# Editing a nanobody against a Burkholderiales DUF2783 protein

The nanobody covers a helical surface of a DUF2783 domain-containing protein from Burkholderiales, where hydrophobic side chains lie among charged and polar ones. Structures and outcomes alike come from computation, with nothing measured in a laboratory.

Target: MSLNTELNLADPDAFYERMIELHAGLTDQQSLRLNDRLAALLSATVADTAVLREAVAVANDGANDGADDGADDAARSPIHVAKLILLLANHIGDSAILDRIFSEGARMAAELASTPAPGNVPS

Starting nanobody: QVQLVESGGGSVQAGGSLRLSCVASGDFDSIFLFGWFRQAPGKEREGVAALRPSTGRTYYADSVKGRFTVSLDNAKNTVYLQMNSLKPEDTALYYCAAVDFFNPRLFSKNMYEYWGQGTQVTVSA

In silico complex, binder last:
Amino acid sequence: MSLNTELNLADPDAFYERMIELHAGLTDQQSLRLNDRLAALLSATVADTAVLREAVAVANDGANDGADDGADDAARSPIHVAKLILLLANHIGDSAILDRIFSEGARMAAELASTPAPGNVPS
Amino acid sequence: QVQLVESGGGSVQAGGSLRLSCVASGDFDSIFLFGWFRQAPGKEREGVAALRPSTGRTYYADSVKGRFTVSLDNAKNTVYLQMNSLKPEDTALYYCAAVDFFNPRLFSKNMYEYWGQGTQVTVSA
């Protein structure tokens, strides 16, 4: 199976609004962690190595001069993670599956927001 | 690839109104999100309003909700910020900003790629 690059979201506007709401009230660092967790959840939902490899390649926009470097961690910038989320969600497309992912995303966001602030008295 | 130029700033008495304009040129159709930010002397730049071009949806910081309205005129490639019931604490340099990537962080200045040079708004008591 190959990555679906045609529009497959039933309601792209609702998808974007839900992503905005998930990030509401988070710090920038918490938002980065939320997106890492969402990317992992979406990847596990797709569960197709060939599709996932293709999605990562598209999200990274193909490195021009790093031909012998196969590591993708250096290219996991916040923008690339956000693009990966969009590609995988579009590949899934199913509104019921995406609704469950957003429900879990809300739980993840609540956990991240409840993390104790830095500078608290140690232990 | 996108250039933004703000205008319409000036001085006004408290309770007054101003309308700021932000003319966008270049690849206007690629923009995911427009934002209005402001920076008062000695303070960090903060987001005040945002607009999704594809849907026309608008978003506001609590400090300006009900007083400011952001809008878009596609025919003129211009984003507006209508500011009503202005207060001295609205005094700031106002910036138009844009990003052509998915950005769920509406008021995080670090997620905006394109910026105007700013237009000054001064509200006297």

Numbering is sequential along each chain. Initially, the binder's CDR2 meets target D13, Y16, E17 and I20, while CDR3 reaches across to target D28 and A82. Every edit is in the binder, and each mutant is compared with the reference, the best design so far.

## R105N and N110E

In CDR3, R105 forms a salt bridge with target D28 and hydrogen bonds to the H23 and L26 backbone, while N110 has no stable partner. Predicted binding is stronger, and both edits enter the reference. N105 hydrogen bonds to target S31 and N35, and E110 rests on target P78 despite the like charge of D28 nearby. Either new contact could account for the gain.

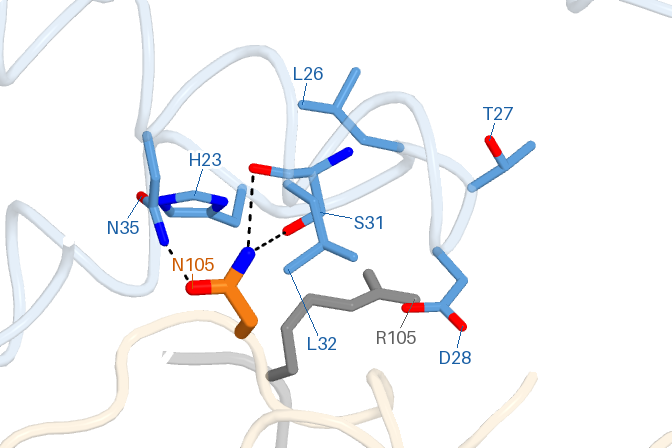
R105N near target H23, D28, S31 and N35, with the old side chain gray, the new one orange and the target blue. In every panel, a dashed line is a polar contact in that particular model; some don't hold up in repeat predictions, and the text doesn't count them.

## N105R and L106P

N105 bonds to target S31 and N35, and its neighbor L106 lies against target I20. This mutant ranks far worse and is dropped. It has no reliable modelled pose, so contacts cannot explain the result.

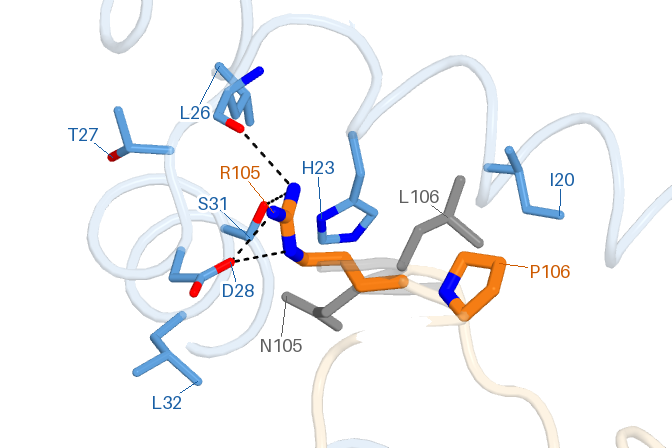
N105R and L106P near target I20, H23, D28 and S31.

## N103P and S108N

In CDR3, N103 only grazes target I20, and S108 now just brushes target D28 and L32. The pair is expected to help and is carried forward. N108 hydrogen bonds to the target D28 backbone, and binder F101 and P104 gain contact with target A82, although some contacts elsewhere disappear. P103 has no lasting partner, so any contribution may come from stiffening the loop.

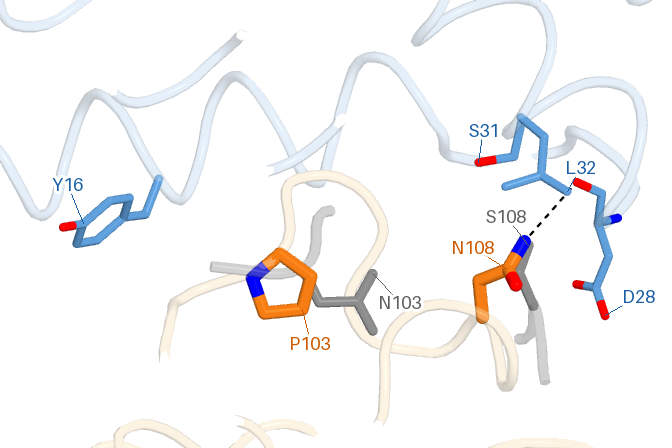
N103P and S108N with target Y16, D28, S31 and L32.

## F32G and N105L

F32 in CDR1 touches target Y16, and N105 bonds to target S31 and N35. Predicted binding is about the same, so the reference stands. G32 loses the contact, while L105 sits against target H23, S31 and N35. Packing may substitute for hydrogen bonds here, unless the edits offset each other.

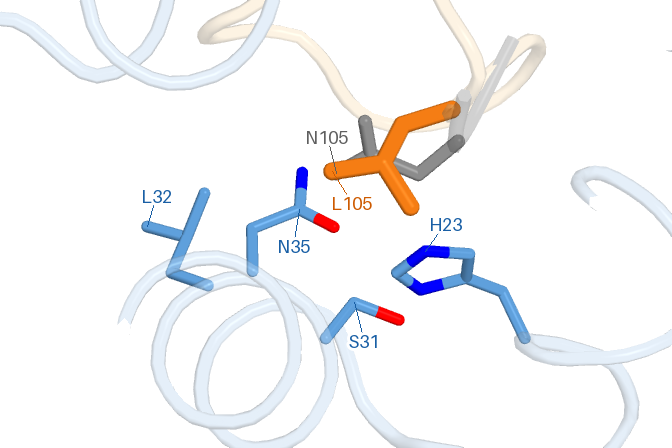
N105L beside target H23, S31, L32 and N35.

## R52K and N105I

R52 in CDR2 pairs with target D13 and leans on Y16, while N105 retains its polar partners. The mutant is predicted to bind far more weakly and is set aside. K52 keeps the salt bridge but loses target Y16, and I105 trades hydrogen bonds for packing. Since leucine at 105 appears tolerated, the cost may lie in isoleucine's branching near the backbone or the loss of arginine's flat guanidinium group.

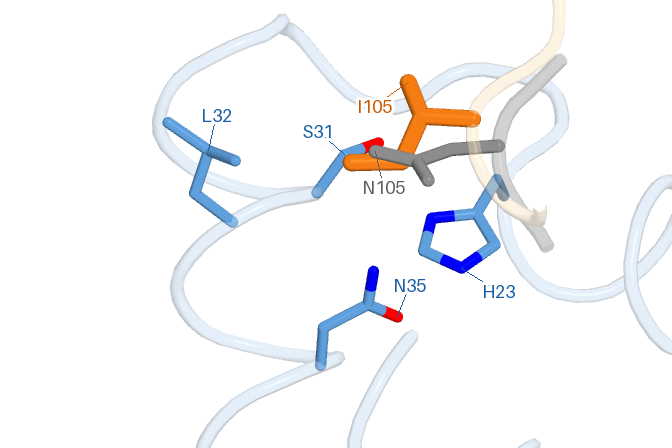
N105I beside target H23, S31, L32 and N35.

## F102Y and L106K

In CDR3, F102 touches target Y16 and I20, and L106 also meets I20. The mutant ranks far worse and is discarded. No dependable pose emerges, though adding a hydroxyl and a charge at a hydrophobic patch is a plausible cause.

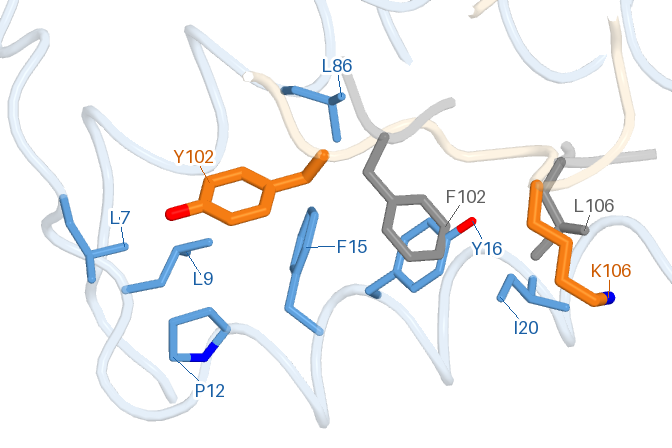
F102Y and L106K near target F15, Y16, I20 and L86.

## N105R and L106P with P103 and N108

These edits recur on the current reference, again replacing N105 at target S31 and N35 and L106 at target I20. Predicted binding is weaker, and neither is kept. R105 regains the salt bridge to target D28 and P106 still touches I20, but the pose shifts, and binder R52, F102 and P104 each lose a hydrophobic contact. The bridge apparently cannot compensate.

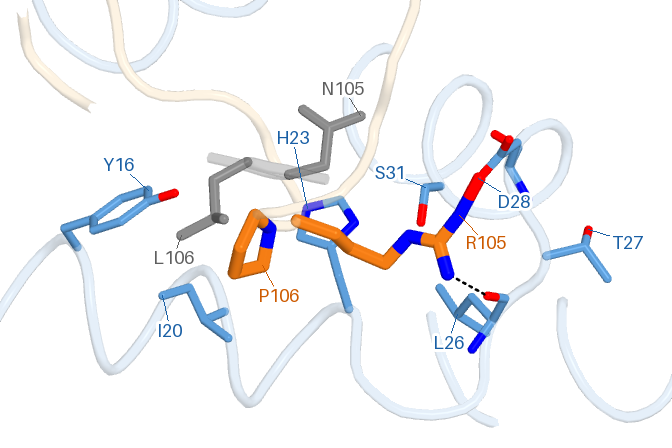
N105R and L106P among target I20, H23, L26, D28 and S31.

## P104Y and L106P

P104 in CDR3 nestles against target M19, A82 and I85, while L106 covers target I20. The pair is expected to hurt and is not retained. Y104 adds target H23 and a hydrogen bond to the A82 backbone, and P106 keeps I20. However, binder N105 loses target N35 and binder E110 loses target P78, suggesting a displaced loop.

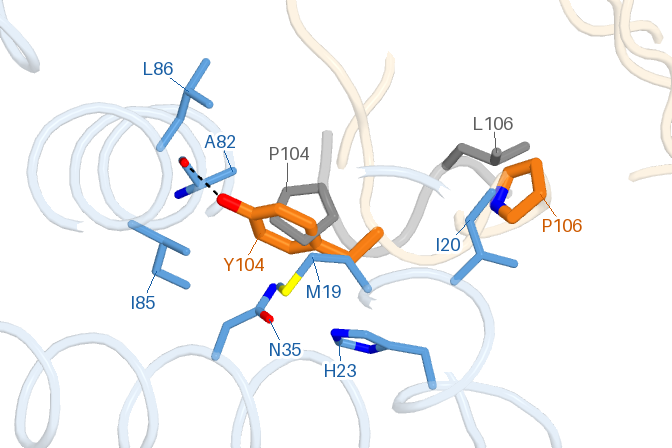
P104Y and L106P with target M19, I20, H23, A82 and I85.

## P104W

This single edit replaces the proline touching target M19, A82 and I85. It is predicted to weaken binding, so proline stays. W104 gains target H23 but gives up I85. The indole may fit less well, or the loop may need proline's constraint.

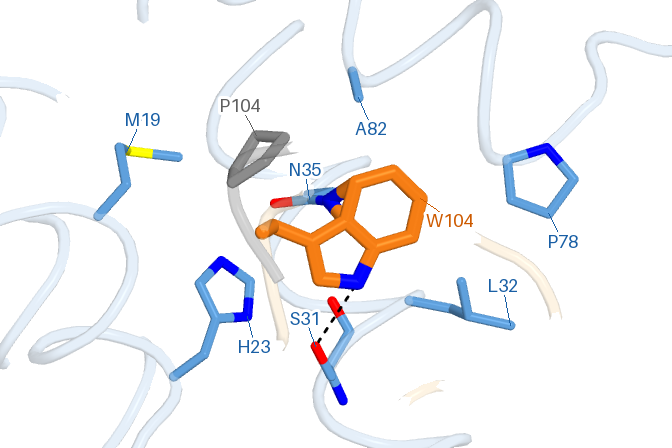
P104W near target M19, H23 and A82.

## E110D

E110 lies against target L32 and P78. Shortening it leaves the ranking essentially level and the reference unchanged. D110 touches only target P78, suggesting that the L32 contact matters little.

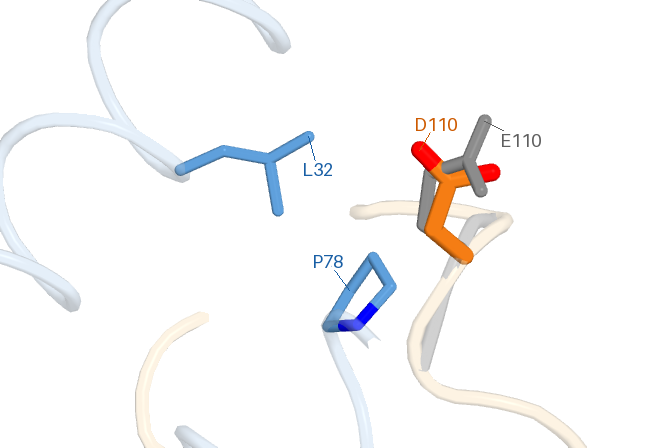
E110D beside target L32 and P78.

## F102L

F102 spans target Y16 and I20. Leucine is predicted to strengthen binding and joins the reference. L102 touches only target Y16, and binder F32 loses that residue, but the binder's P103 backbone gains a hydrogen bond to it. The smaller side chain may let the loop settle more comfortably.

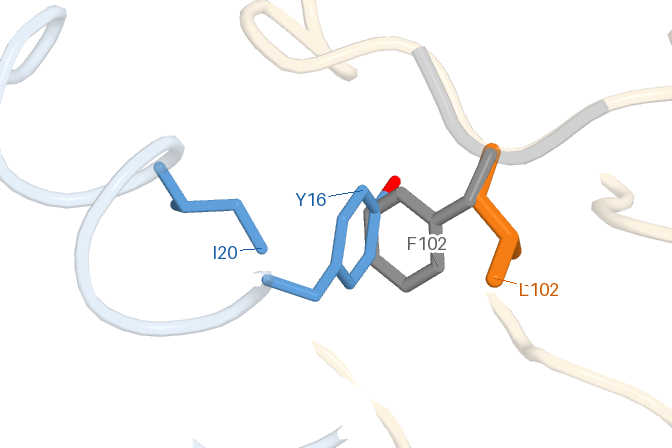
F102L beside target Y16 and I20.

## R57V and Y59R

Both CDR2 residues engage target E17, R57 by a salt bridge and Y59 by a hydrogen bond, and Y59 also covers target I20. Predicted binding is much weaker, and both originals stay. V57 makes no persistent contact, while R59 takes over the bridge without reaching I20. One bridge probably cannot replace two polar partners and a ring's packing.

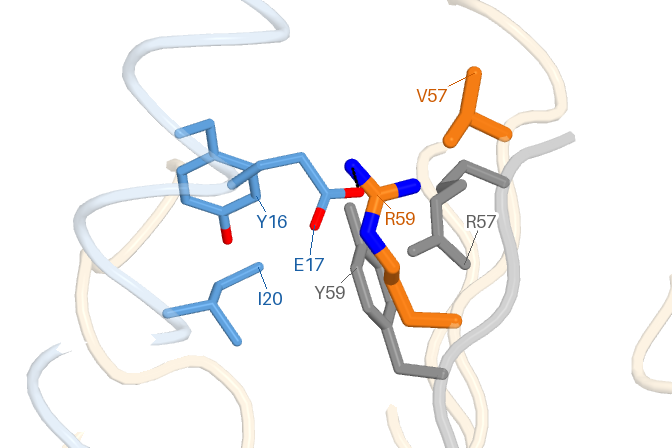
R57V and Y59R with target Y16, E17 and I20.

## D100R and P104W

D100 in CDR3 forms a salt bridge with target K83, and P104 touches target M19 and A82. The mutant ranks far worse and is abandoned. R100 finds no partner, while W104 spreads onto target Y16, H23, I85 and L86. Tryptophan alone already ranks worse on an earlier reference, and reversing the charge near K83 likely adds to the cost.

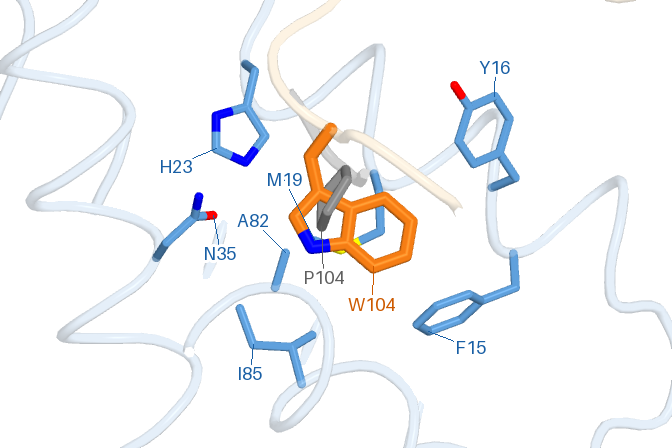
P104W among target Y16, M19, H23, A82 and I85.

## L106I and N108S

L106 contacts target I20, and N108 bonds to the target D28 backbone. The mutant is predicted to bind more tightly and becomes the reference. I106 keeps I20, and the restored S108 hydrogen bonds to D28. Binder P103 loses its bond to target Y16, and binder E110 approaches target D28 again, so the contacts do not readily explain the gain.

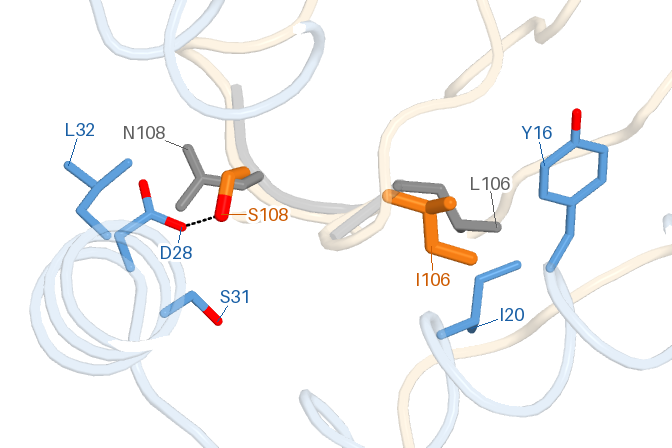
L106I and N108S with target I20, D28, S31 and L32.

## R52L and M111A

R52 pairs with target D13, and M111 in CDR3 covers target P78, I79 and A82. The edits are expected to hurt greatly and are left behind. The modelled pose is uncertain, but losing a charge pair and a long hydrophobic side chain could loosen two separate anchors.

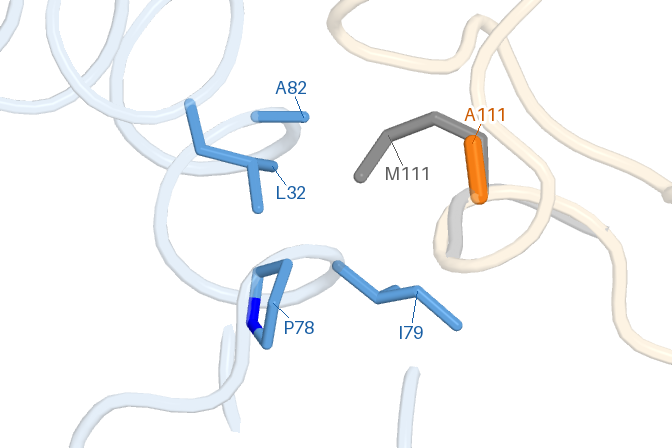
M111A overlaid on the reference pose, near target L32, P78, I79 and A82.

## Y59I and S108L

Y59 bonds to target E17 and covers I20, while S108 bonds to target D28. Predicted binding is far weaker, so the reference holds. I59 loses steady contact, and L108 merely rests against target D28 and L32. Removing hydroxyls from two acidic sites probably outweighs a new salt bridge between binder E113 and target K83.

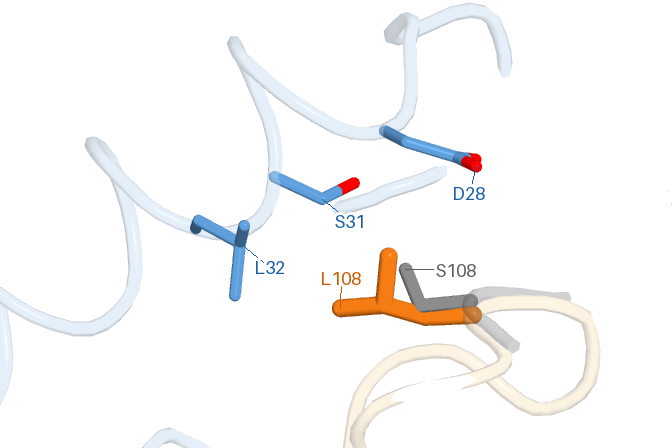
S108L beside target D28, S31 and L32.

## I106F and E110W

I106 meets target I20, and E110 touches target L32 and P78 near the like-charged D28. This mutant ranks far worse and is not adopted. Both rings keep the same packing partners and the charge clash disappears, but binder K109 loses its salt bridge to target D28. The added bulk may disturb the loop.

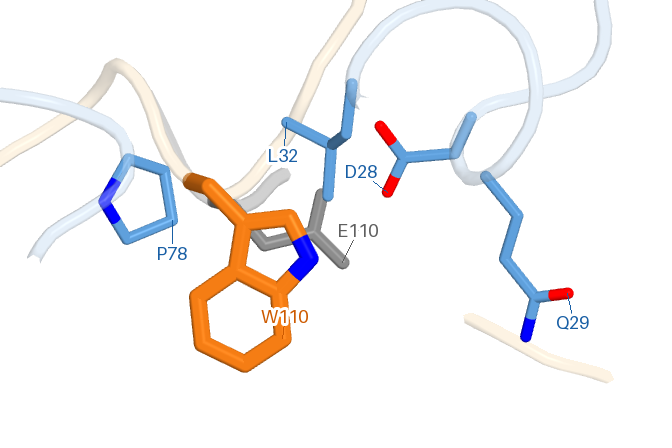
I106F's partner edit E110W near target D28, Q29, L32 and P78.

## The final design and what the target favors

The best design comes from the L106I and N108S mutant. It ranks far better than the start and has a confidently predicted interface. Its net edits, all in CDR3, are F102L, N103P, R105N, L106I and N110E.

Final nanobody: QVQLVESGGGSVQAGGSLRLSCVASGDFDSIFLFGWFRQAPGKEREGVAALRPSTGRTYYADSVKGRFTVSLDNAKNTVYLQMNSLKPEDTALYYCAAVDFLPPNIFSKEMYEYWGQGTQVTVSA

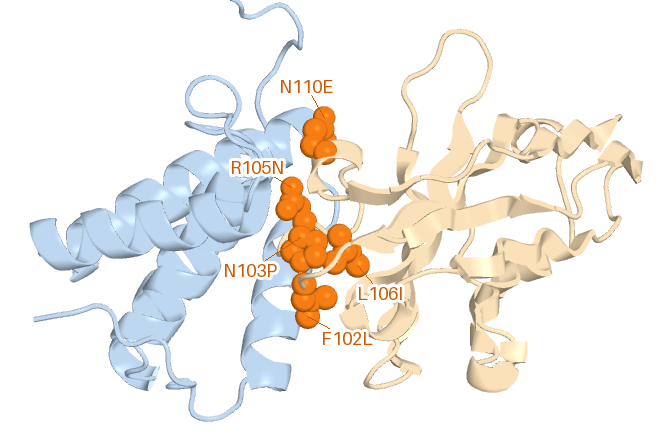
The final complex, with the target pale blue, the binder pale orange and side chains that differ from the start as orange spheres.

The predictions favor positive or hydroxyl-bearing partners for the target's acids: binder R52 at D13, R57 and Y59 at E17, and S108 and K109 at D28. On the hydrophobic surface, they favor compact binder residues, with L102 at target Y16, P104 at M19 and A82, and I106 at I20. Binder F101 and M111 cover the target helix around I79 and A82. Binder N105 suits the polar site at target S31 and N35, although leucine appears tolerated, and either acid serves at binder position 110.

The predictions disfavor large aromatics at binder position 104. Mutants that strip CDR2's polar contacts, put proline or lysine at 106, or crowd 106 and 110 with rings also rank worse. Those edits all come in pairs, so only F102L, P104W and E110D support firm attribution to a single position.